Side-chain changes in a nanobody against an Actinomadura MmcQ/YjbR protein

The site on this MmcQ/YjbR family DNA-binding protein from Actinomadura posed a mixed chemical problem. Lysines and an arginine lay alongside tryptophans, a methionine and histidine-bearing loops, so a binder had to cover hydrophobic surface while accommodating charged and polar groups.

The target sequence: MDEKETERRKARLTEICTGLPEATSEPSGHGPHIVYRARKKTFAWYIDNHHGDDRVALWVKVTLDEQEALVGSDPERFYRAPYMGQHGWVAVRLDLPDVDWEEITELVTESYRLLAPKRLVAQLPA

The starting nanobody: DVQLVESGGGLVQPGGSLRLSCVASGFDFDMYNMGWVRQAPGKGLEWVSEIMDEGDSIYADSVKGRFAISRDNAKNTLYLQMNRLKPEDTAVYYCARGEIPGLSLSYAGQGTQVTVSS

Modelled complex:
């Protein structure tokens, strides 16, 4: 995947994440990673080349059952997030030929519902 | 300005325990993952443990089951309970602020010396 497409996908993910109530984005650490927070609560990361894995991924929190289902059904697109997999975090590849942005939006929104303050979650469409 | 002040180190025998503390200031403590890194004599920095902003804890394999990380956001304080200490745990321990789990930790304090010796 070329650098131009990588930047387009990063920008698209950022639009999705920051479209949620009081959500912000912040460049994180060394390299092109982004953290997304609802006020003080991290609900997603954009991760590029974590420990040399040559992958670009979205990390989101889901239930453990949902994580198992996602990884089991499509292990090329979904894998347990490094270090955090035991806590329900799943990584979703953003570096494959096609990205299902409706699926990404649903996963980001689900993570937000799990982690954001309840007052903010109540502002989401039912 | 980020300030991290570590304490609680000391000399202990193998099998002993220590509890490290880190008082943080200069940033919104509860927004960040916090963790511990250590530097053994003549070696590079080693990531030890991290606790997420929502409270979930992660550990290096070398300390899992022996160390317990915790935080008290009301006191801006991070803790590391170290049990069943081994000579290999001898190091200067630094409190660190994290952003990406298991990857980038920033430290600013002087660290606290832990020495495990018979």
């Amino acid at each position: 995947m070329d650098e131009k497409e990588t930047e387009r996908r990063k920008a698209r993910l950022t639009e999705i994440c920051t479209g949620l109530p009081e959500a912000t984005s912040e460049p994180s650490g060394h390299g092109p990673h982004i953290v997304y927070r609802a006020r003080k609560k991290t609900f997603a990361w954009y991760i590029d080349n974590h420990h040399g894995d040559d992958r670009v991924a979205l990390w989101v929190k889901v239930t453990l059952d949902e994580q198992e289902a996602l990884v089991g059904s499509d292990p090329e697109r979904f894998y347990r997030a490094p270090y955090m997999g035991q806590h329900g975090w799943v990584a979703v590849r953003l570096d494959l030929p096609d990205v299902d942005w409706e699926e990404i939006t649903e996963l980001v929104t689900e993570s937000y519902r799990l982690l954001a303050p309840k007052r903010l979650v109540a502002q989401l469409p039912a | 300005d980020v300030q991290l002040v570590e304490s609680g180190g000391g000399l202990v025998q193998p099998g002993g325990s220590l509890r490290l503390s880190c008082v943080a200031s200069g940033f919104d403590f509860d927004m960040y993952n916090m963790g511990w890194v250590r530097q053994a004599p003549g070696k590079g920095l080693e990531w030890v443990s991290e606790i997420m902003d929502e409270g979930d804890s992660i550990y290096a394999d070398s300390v899992k089951g022996r160390f317990a990380i915790s935080r008290d956001n009301a006191k801006n304080t991070l803790y590391l309970q170290m049990n069943r200490l081994k000579p290999e745990d001898t190091a200067v321990y630094y409190c660190a602020r994290g952003e990406i789990p298991g990857l980038s930790l920033s430290y600013a304090g002087q660290g606290t010396q832990v020495t495990v010796s018979s």

Numbering runs sequentially along each chain, without an antibody scheme. All structures and binding effects here were computed, not measured. Each trial was made from, and compared with, the best design so far, called the parent.

The first trial put glutamine in place of binder Asp28 and threonine in place of Leu103, and predicted binding fell sharply. Asp28 had formed a salt bridge with target Lys40, while Leu103 had rested against target His50 and His51. The variant could not be placed reliably, leaving the cause open.

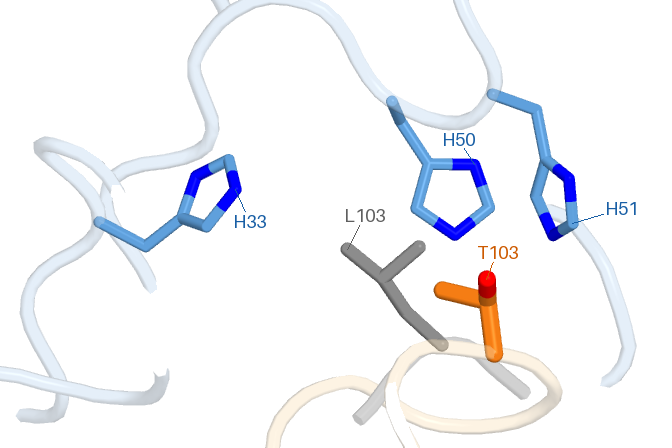
Threonine in place of binder Leu103 near target His33, His50 and His51, with the old side chain gray, the new one orange and target residues blue. Each close-up shows one of several predicted models, with close polar atoms joined by dashes; the discussion ignores those that don't recur across predictions.

Given asparagine in place of Glu54, the binder was expected to bind far better. The glutamate had only grazed target Lys41, Lys61 and Trp89, whereas asparagine settled against target Leu115. Binder Met52 also reached target Trp45 and Trp89, and binder Asp56 hydrogen-bonded to the latter. Perhaps the carboxylate had been shedding water without finding a good partner. This variant became the parent.

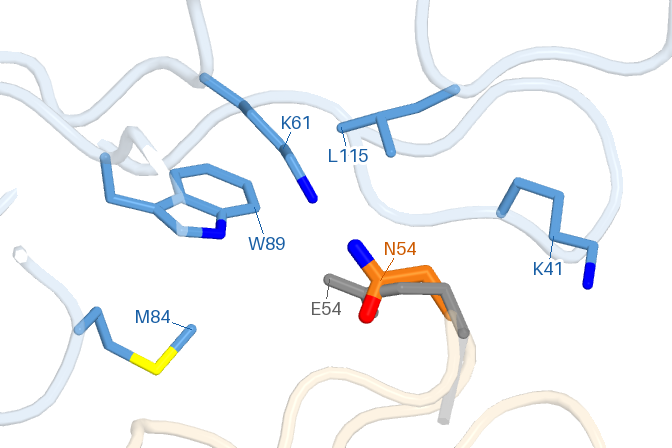
Asparagine in place of binder Glu54, with target Lys41, Lys61, Trp89 and Leu115.

The next substitutions, phenylalanine in place of binder Asp30 and glutamate in place of Asp53, were computed to be strongly destabilizing for binding. Asp30 had paired with target Lys40, and Asp53 had hydrogen-bonded to both backbone and side chain of target Thr42. A longer acid might have overshot, but no trustworthy complex emerged.

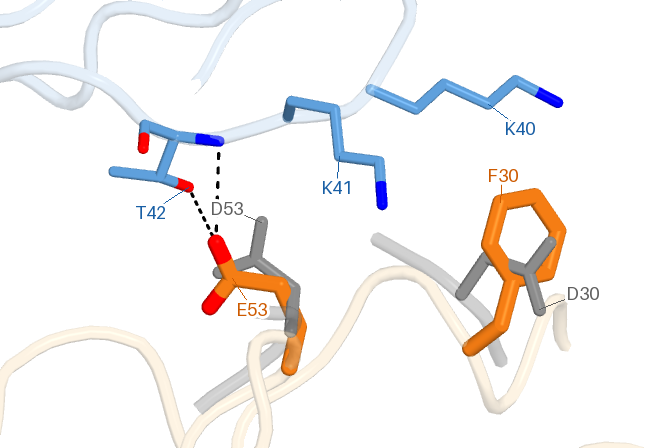
Phenylalanine at binder position 30 and glutamate at 53, with target Lys40, Lys41 and Thr42.

Once leucine replaced binder Asn54, valine replaced Ile100 and glutamine replaced Leu103, the modelled interaction weakened greatly. All three original residues had made packing contacts, Ile100 with target Ser28, His33, Ile47 and Trp59. No dependable structure showed which were lost.

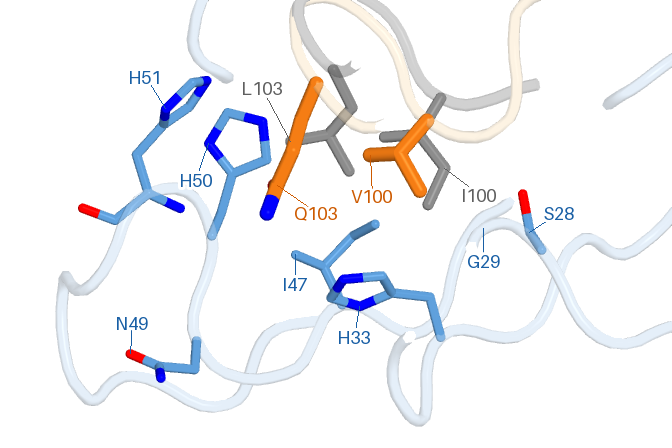
Valine at binder position 100 and glutamine at 103, with target Ser28, His33, Ile47, His50 and His51.

For the variant with threonine in place of binder Asp28 and glycine in place of Ser57, predicted affinity dropped. Glycine kept the backbone hydrogen bonds to target Gln86 and His87, but threonine gave up the salt bridge to target Lys40. Either the missing charge or a looser backbone could have been responsible.

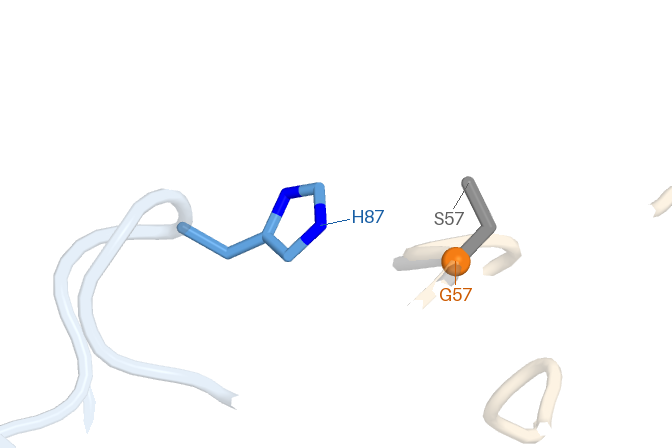
Glycine in place of binder Ser57, with target His87.

With phenylalanine in place of Asn54 and alanine in place of Ser57, the binder was predicted to bind better. The ring kept the contact with target Leu115 and spread across Thr42, Trp45, Met84 and Trp89, plausibly burying more hydrophobic surface. Alanine retained the backbone bond to target His87, though not Gln86. Both substitutions passed into the parent.

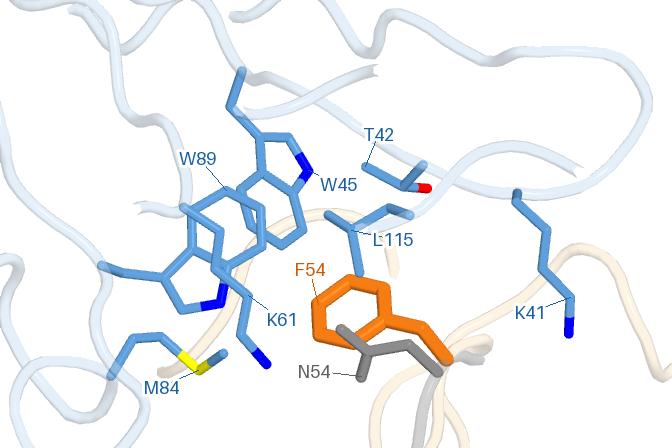
Phenylalanine in place of binder Asn54, with target Thr42, Trp45, Met84, Trp89 and Leu115.

Next came leucine in place of binder Met52, asparagine back in place of Phe54 and phenylalanine in place of Leu105, a combination computed to stabilize binding. Leucine lay against target Met84 and Trp89, where methionine had met Trp45 and Met84. Asn54 kept only target Leu115, and position 105 made no lasting contact before or after, so the contacts did not readily explain the gain. All three were carried forward.

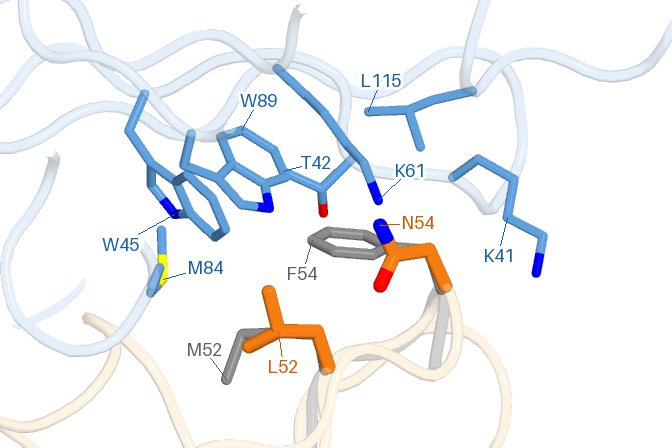
Leucine at binder position 52 and asparagine at 54, with target Trp45, Met84, Trp89 and Leu115.

When methionine went in place of binder Leu52, threonine in place of Ala57 and glycine in place of Ser106, the predicted interaction weakened. Position 52 traded target Trp89 for Trp45, and binder Asp56 lost its hydrogen bond to that same Trp89. Thr57 still bonded to target His87 and position 106 stayed unengaged, which pointed tentatively to a preference for leucine at 52.

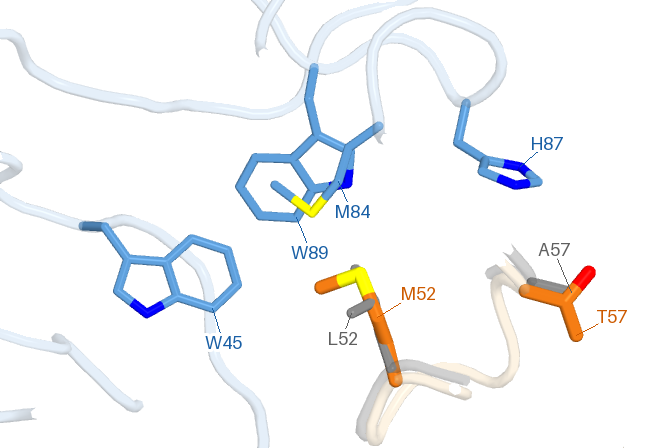
Methionine at binder position 52 and threonine at 57, with target Trp45, Met84, His87 and Trp89.

For tryptophan in place of binder Met31 with histidine in place of Glu99, computed binding strength held about level, and the parent was kept. Tryptophan added target Arg39 to the existing Arg37 and Lys40 contacts, while position 99 shifted its hydrogen bonding from target Gly29 to Ser28. Both positions may have been tolerant, or their effects cancelled.

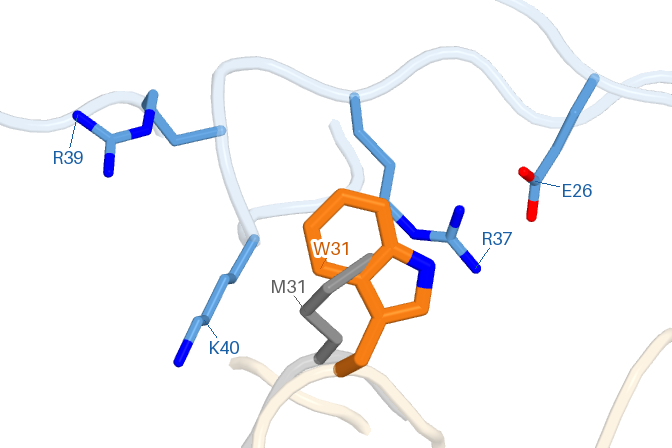
Tryptophan in place of binder Met31, with target Glu26, Arg37, Arg39 and Lys40.

Given histidine in place of Ile58 and arginine in place of Glu99, the binder was expected to bind worse. Histidine stayed against target Tyr83 and Met84 and added a hydrogen bond. Arginine formed a salt bridge with target Glu26 but also approached target Arg37. That repulsion, or the cost of burying a polar ring, may have outweighed the new bonds.

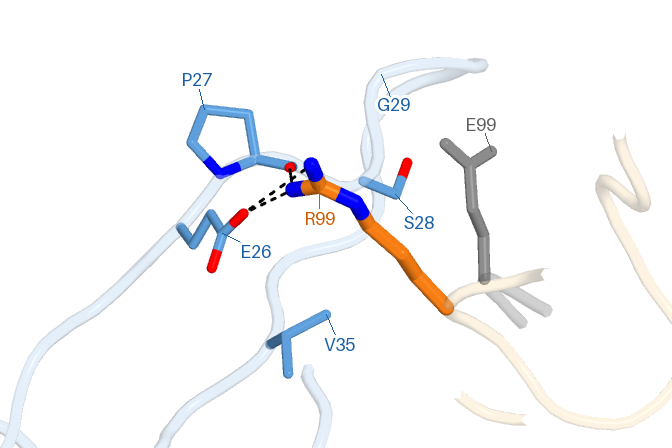
Arginine in place of binder Glu99, with target Glu26, Pro27, Ser28 and Gly29.

Serine in place of binder Met31, together with phenylalanine in place of Asn33, was modelled as severely destabilizing for binding. Serine kept target Lys40 but lost Arg37. Phenylalanine pressed against target Thr42 and Trp45, where asparagine had merely brushed the tryptophan, so crowding was one possible cause.

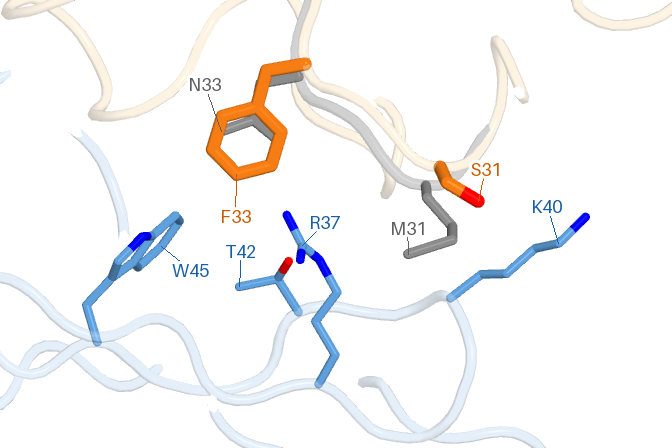
Serine at binder position 31 and phenylalanine at 33, with target Arg37, Lys40, Thr42 and Trp45.

Once glutamate stood in place of binder Met31 and tyrosine in place of Pro101, the computed interaction became much weaker. Proline had nestled among target Trp45, Trp59 and Met84, with a backbone bond to His50; tyrosine abandoned these to lie against target His50 and Tyr83. Glu31 lost contact with target Arg37, and binder Asp28 let go of target Lys40.

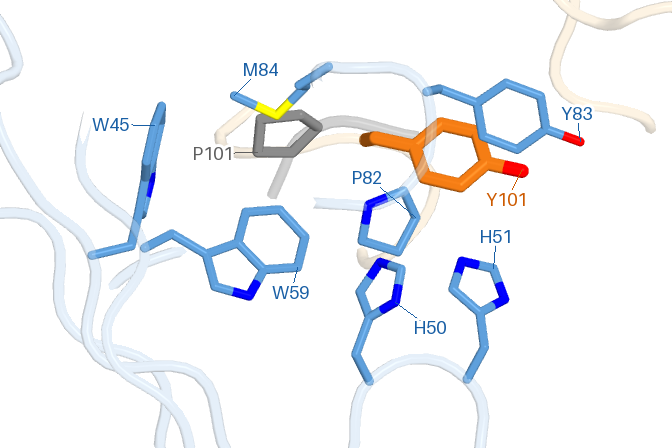
Tyrosine in place of binder Pro101, with target Trp45, His50, Trp59, Tyr83 and Met84.

With valine in place of binder Asp30 and lysine in place of Met31, predicted affinity was about unchanged, and the parent stood. Valine touched target Lys40 without the former salt bridge, while lysine paired with target Glu26, close to the like charge of target Arg37. Gains and losses may have balanced.

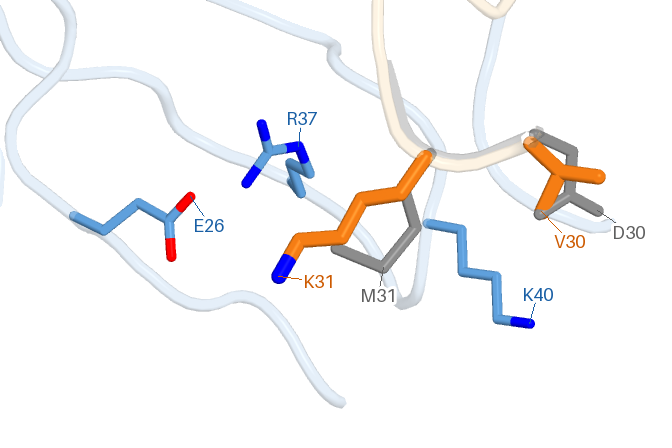
Valine at binder position 30 and lysine at 31, with target Glu26, Arg37 and Lys40.

A binder given only phenylalanine in place of Leu52 was predicted to bind far worse. The ring kept target Met84 but lost Trp89. Its neighbours suffered too: binder Asp53 lost its backbone bond to target Lys41, and binder Asn54 left target Leu115. The rigid ring was probably too bulky for this space.

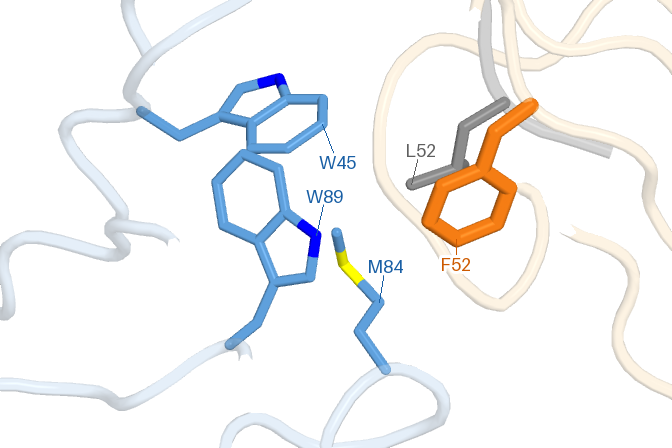
Phenylalanine in place of binder Leu52, with target Trp45, Met84 and Trp89.

Another trial combined arginine in place of binder Met31 with phenylalanine in place of Leu52, and was computed to destabilize binding heavily. No credible arrangement showed what became of the old contacts with target Arg37, Lys40, Met84 and Trp89, although the phenylalanine alone could have accounted for the loss.

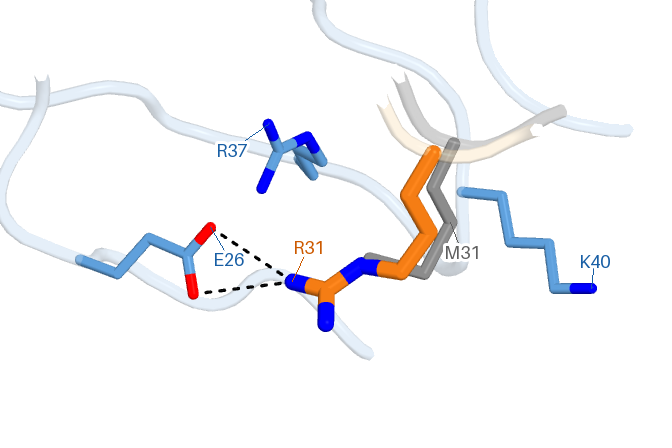
Arginine in place of binder Met31, with target Glu26, Arg37 and Lys40.

After isoleucine was introduced in place of binder Met31, the modelled interaction persisted much as before, and the parent was retained. Isoleucine touched target Lys40 but not Arg37. That contact therefore looked dispensable, casting suspicion on binder Phe33 and Tyr101 in the earlier pairs.

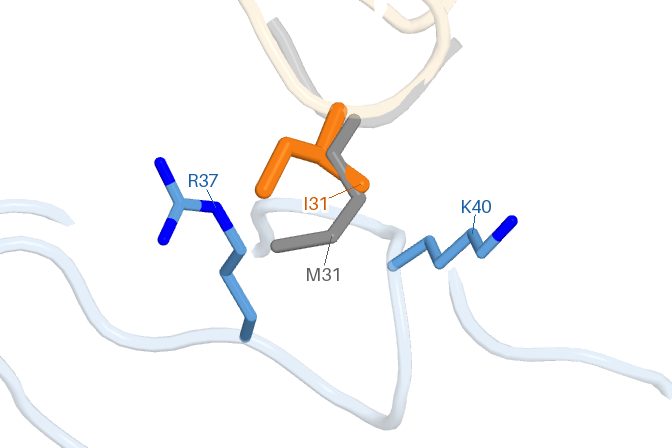
Isoleucine in place of binder Met31, with target Arg37 and Lys40.

For leucine in place of binder Ile100 with asparagine in place of Ser104, predicted binding strength declined. Leucine kept target His33 and Ile47 but exchanged Ser28 for Trp45, and binder Glu99 lost its bond to target Gly29. Position 104 only skimmed the surface either way, so altered branching at 100 seemed the likelier cause.

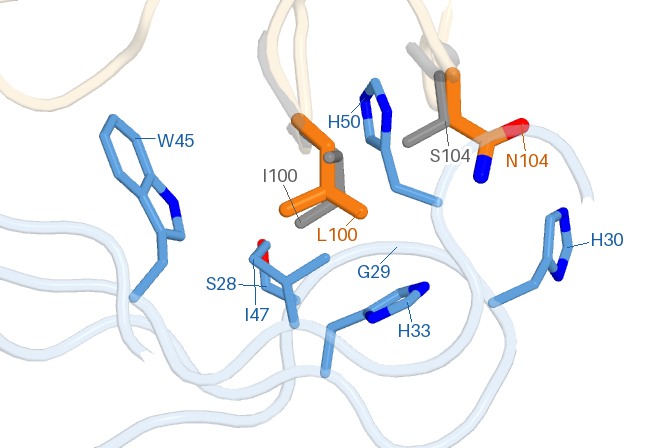
Leucine at binder position 100 and asparagine at 104, with target Ser28, Gly29, His30, His33, Trp45 and Ile47.

Given alanine in place of Leu103, the binder was expected to bind about as well, and the parent stayed. Alanine still met target His50 and His51, suggesting that the rest of the leucine added little.

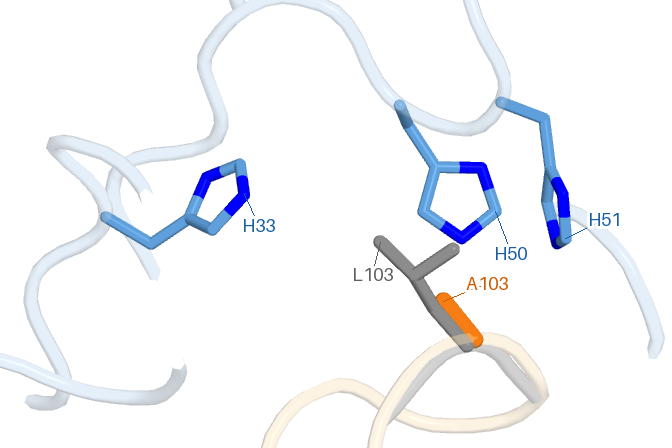
Alanine in place of binder Leu103, with target His33, His50 and His51.

The best design overall came from the seventh trial. It differed from the start by Leu52, Asn54, Ala57 and Phe105, and was predicted to bind far better, through a confidently modelled interface.

Its sequence: DVQLVESGGGLVQPGGSLRLSCVASGFDFDMYNMGWVRQAPGKGLEWVSEILDNGDAIYADSVKGRFAISRDNAKNTLYLQMNRLKPEDTAVYYCARGEIPGLSFSYAGQGTQVTVSS

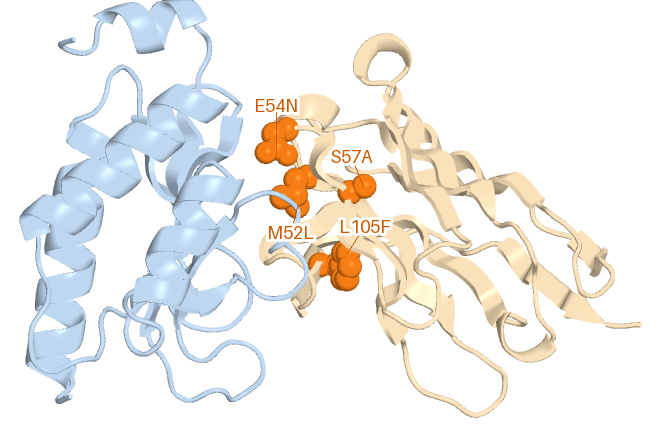
The final complex, with the target pale blue, the binder pale orange and side chains that differ from the start as orange spheres.

Taken together, the predictions favored closely fitted nonpolar side chains on the binder: Leu52 against target Met84 and Trp89, Ile58 against target Tyr83 and Met84, Ile100 against target His33 and Ile47, and Pro101 among target Trp45, Trp59 and Met84. Around these, the best design kept acids with definite partners: Asp28 with target Lys40, Asp53 with target Thr42 and the untested Asp56 with target Lys61. Binder position 54 did well with uncharged asparagine or phenylalanine, position 57 bonded through its backbone, and positions 30, 31 and 103 allowed some variety. The predictions argued most clearly against glutamate at 54 and phenylalanine at 52. Less certainly, since these changes came in combinations, they disfavored aromatic rings at 33 or 101, arginine at 99 and loss of the acid at 28.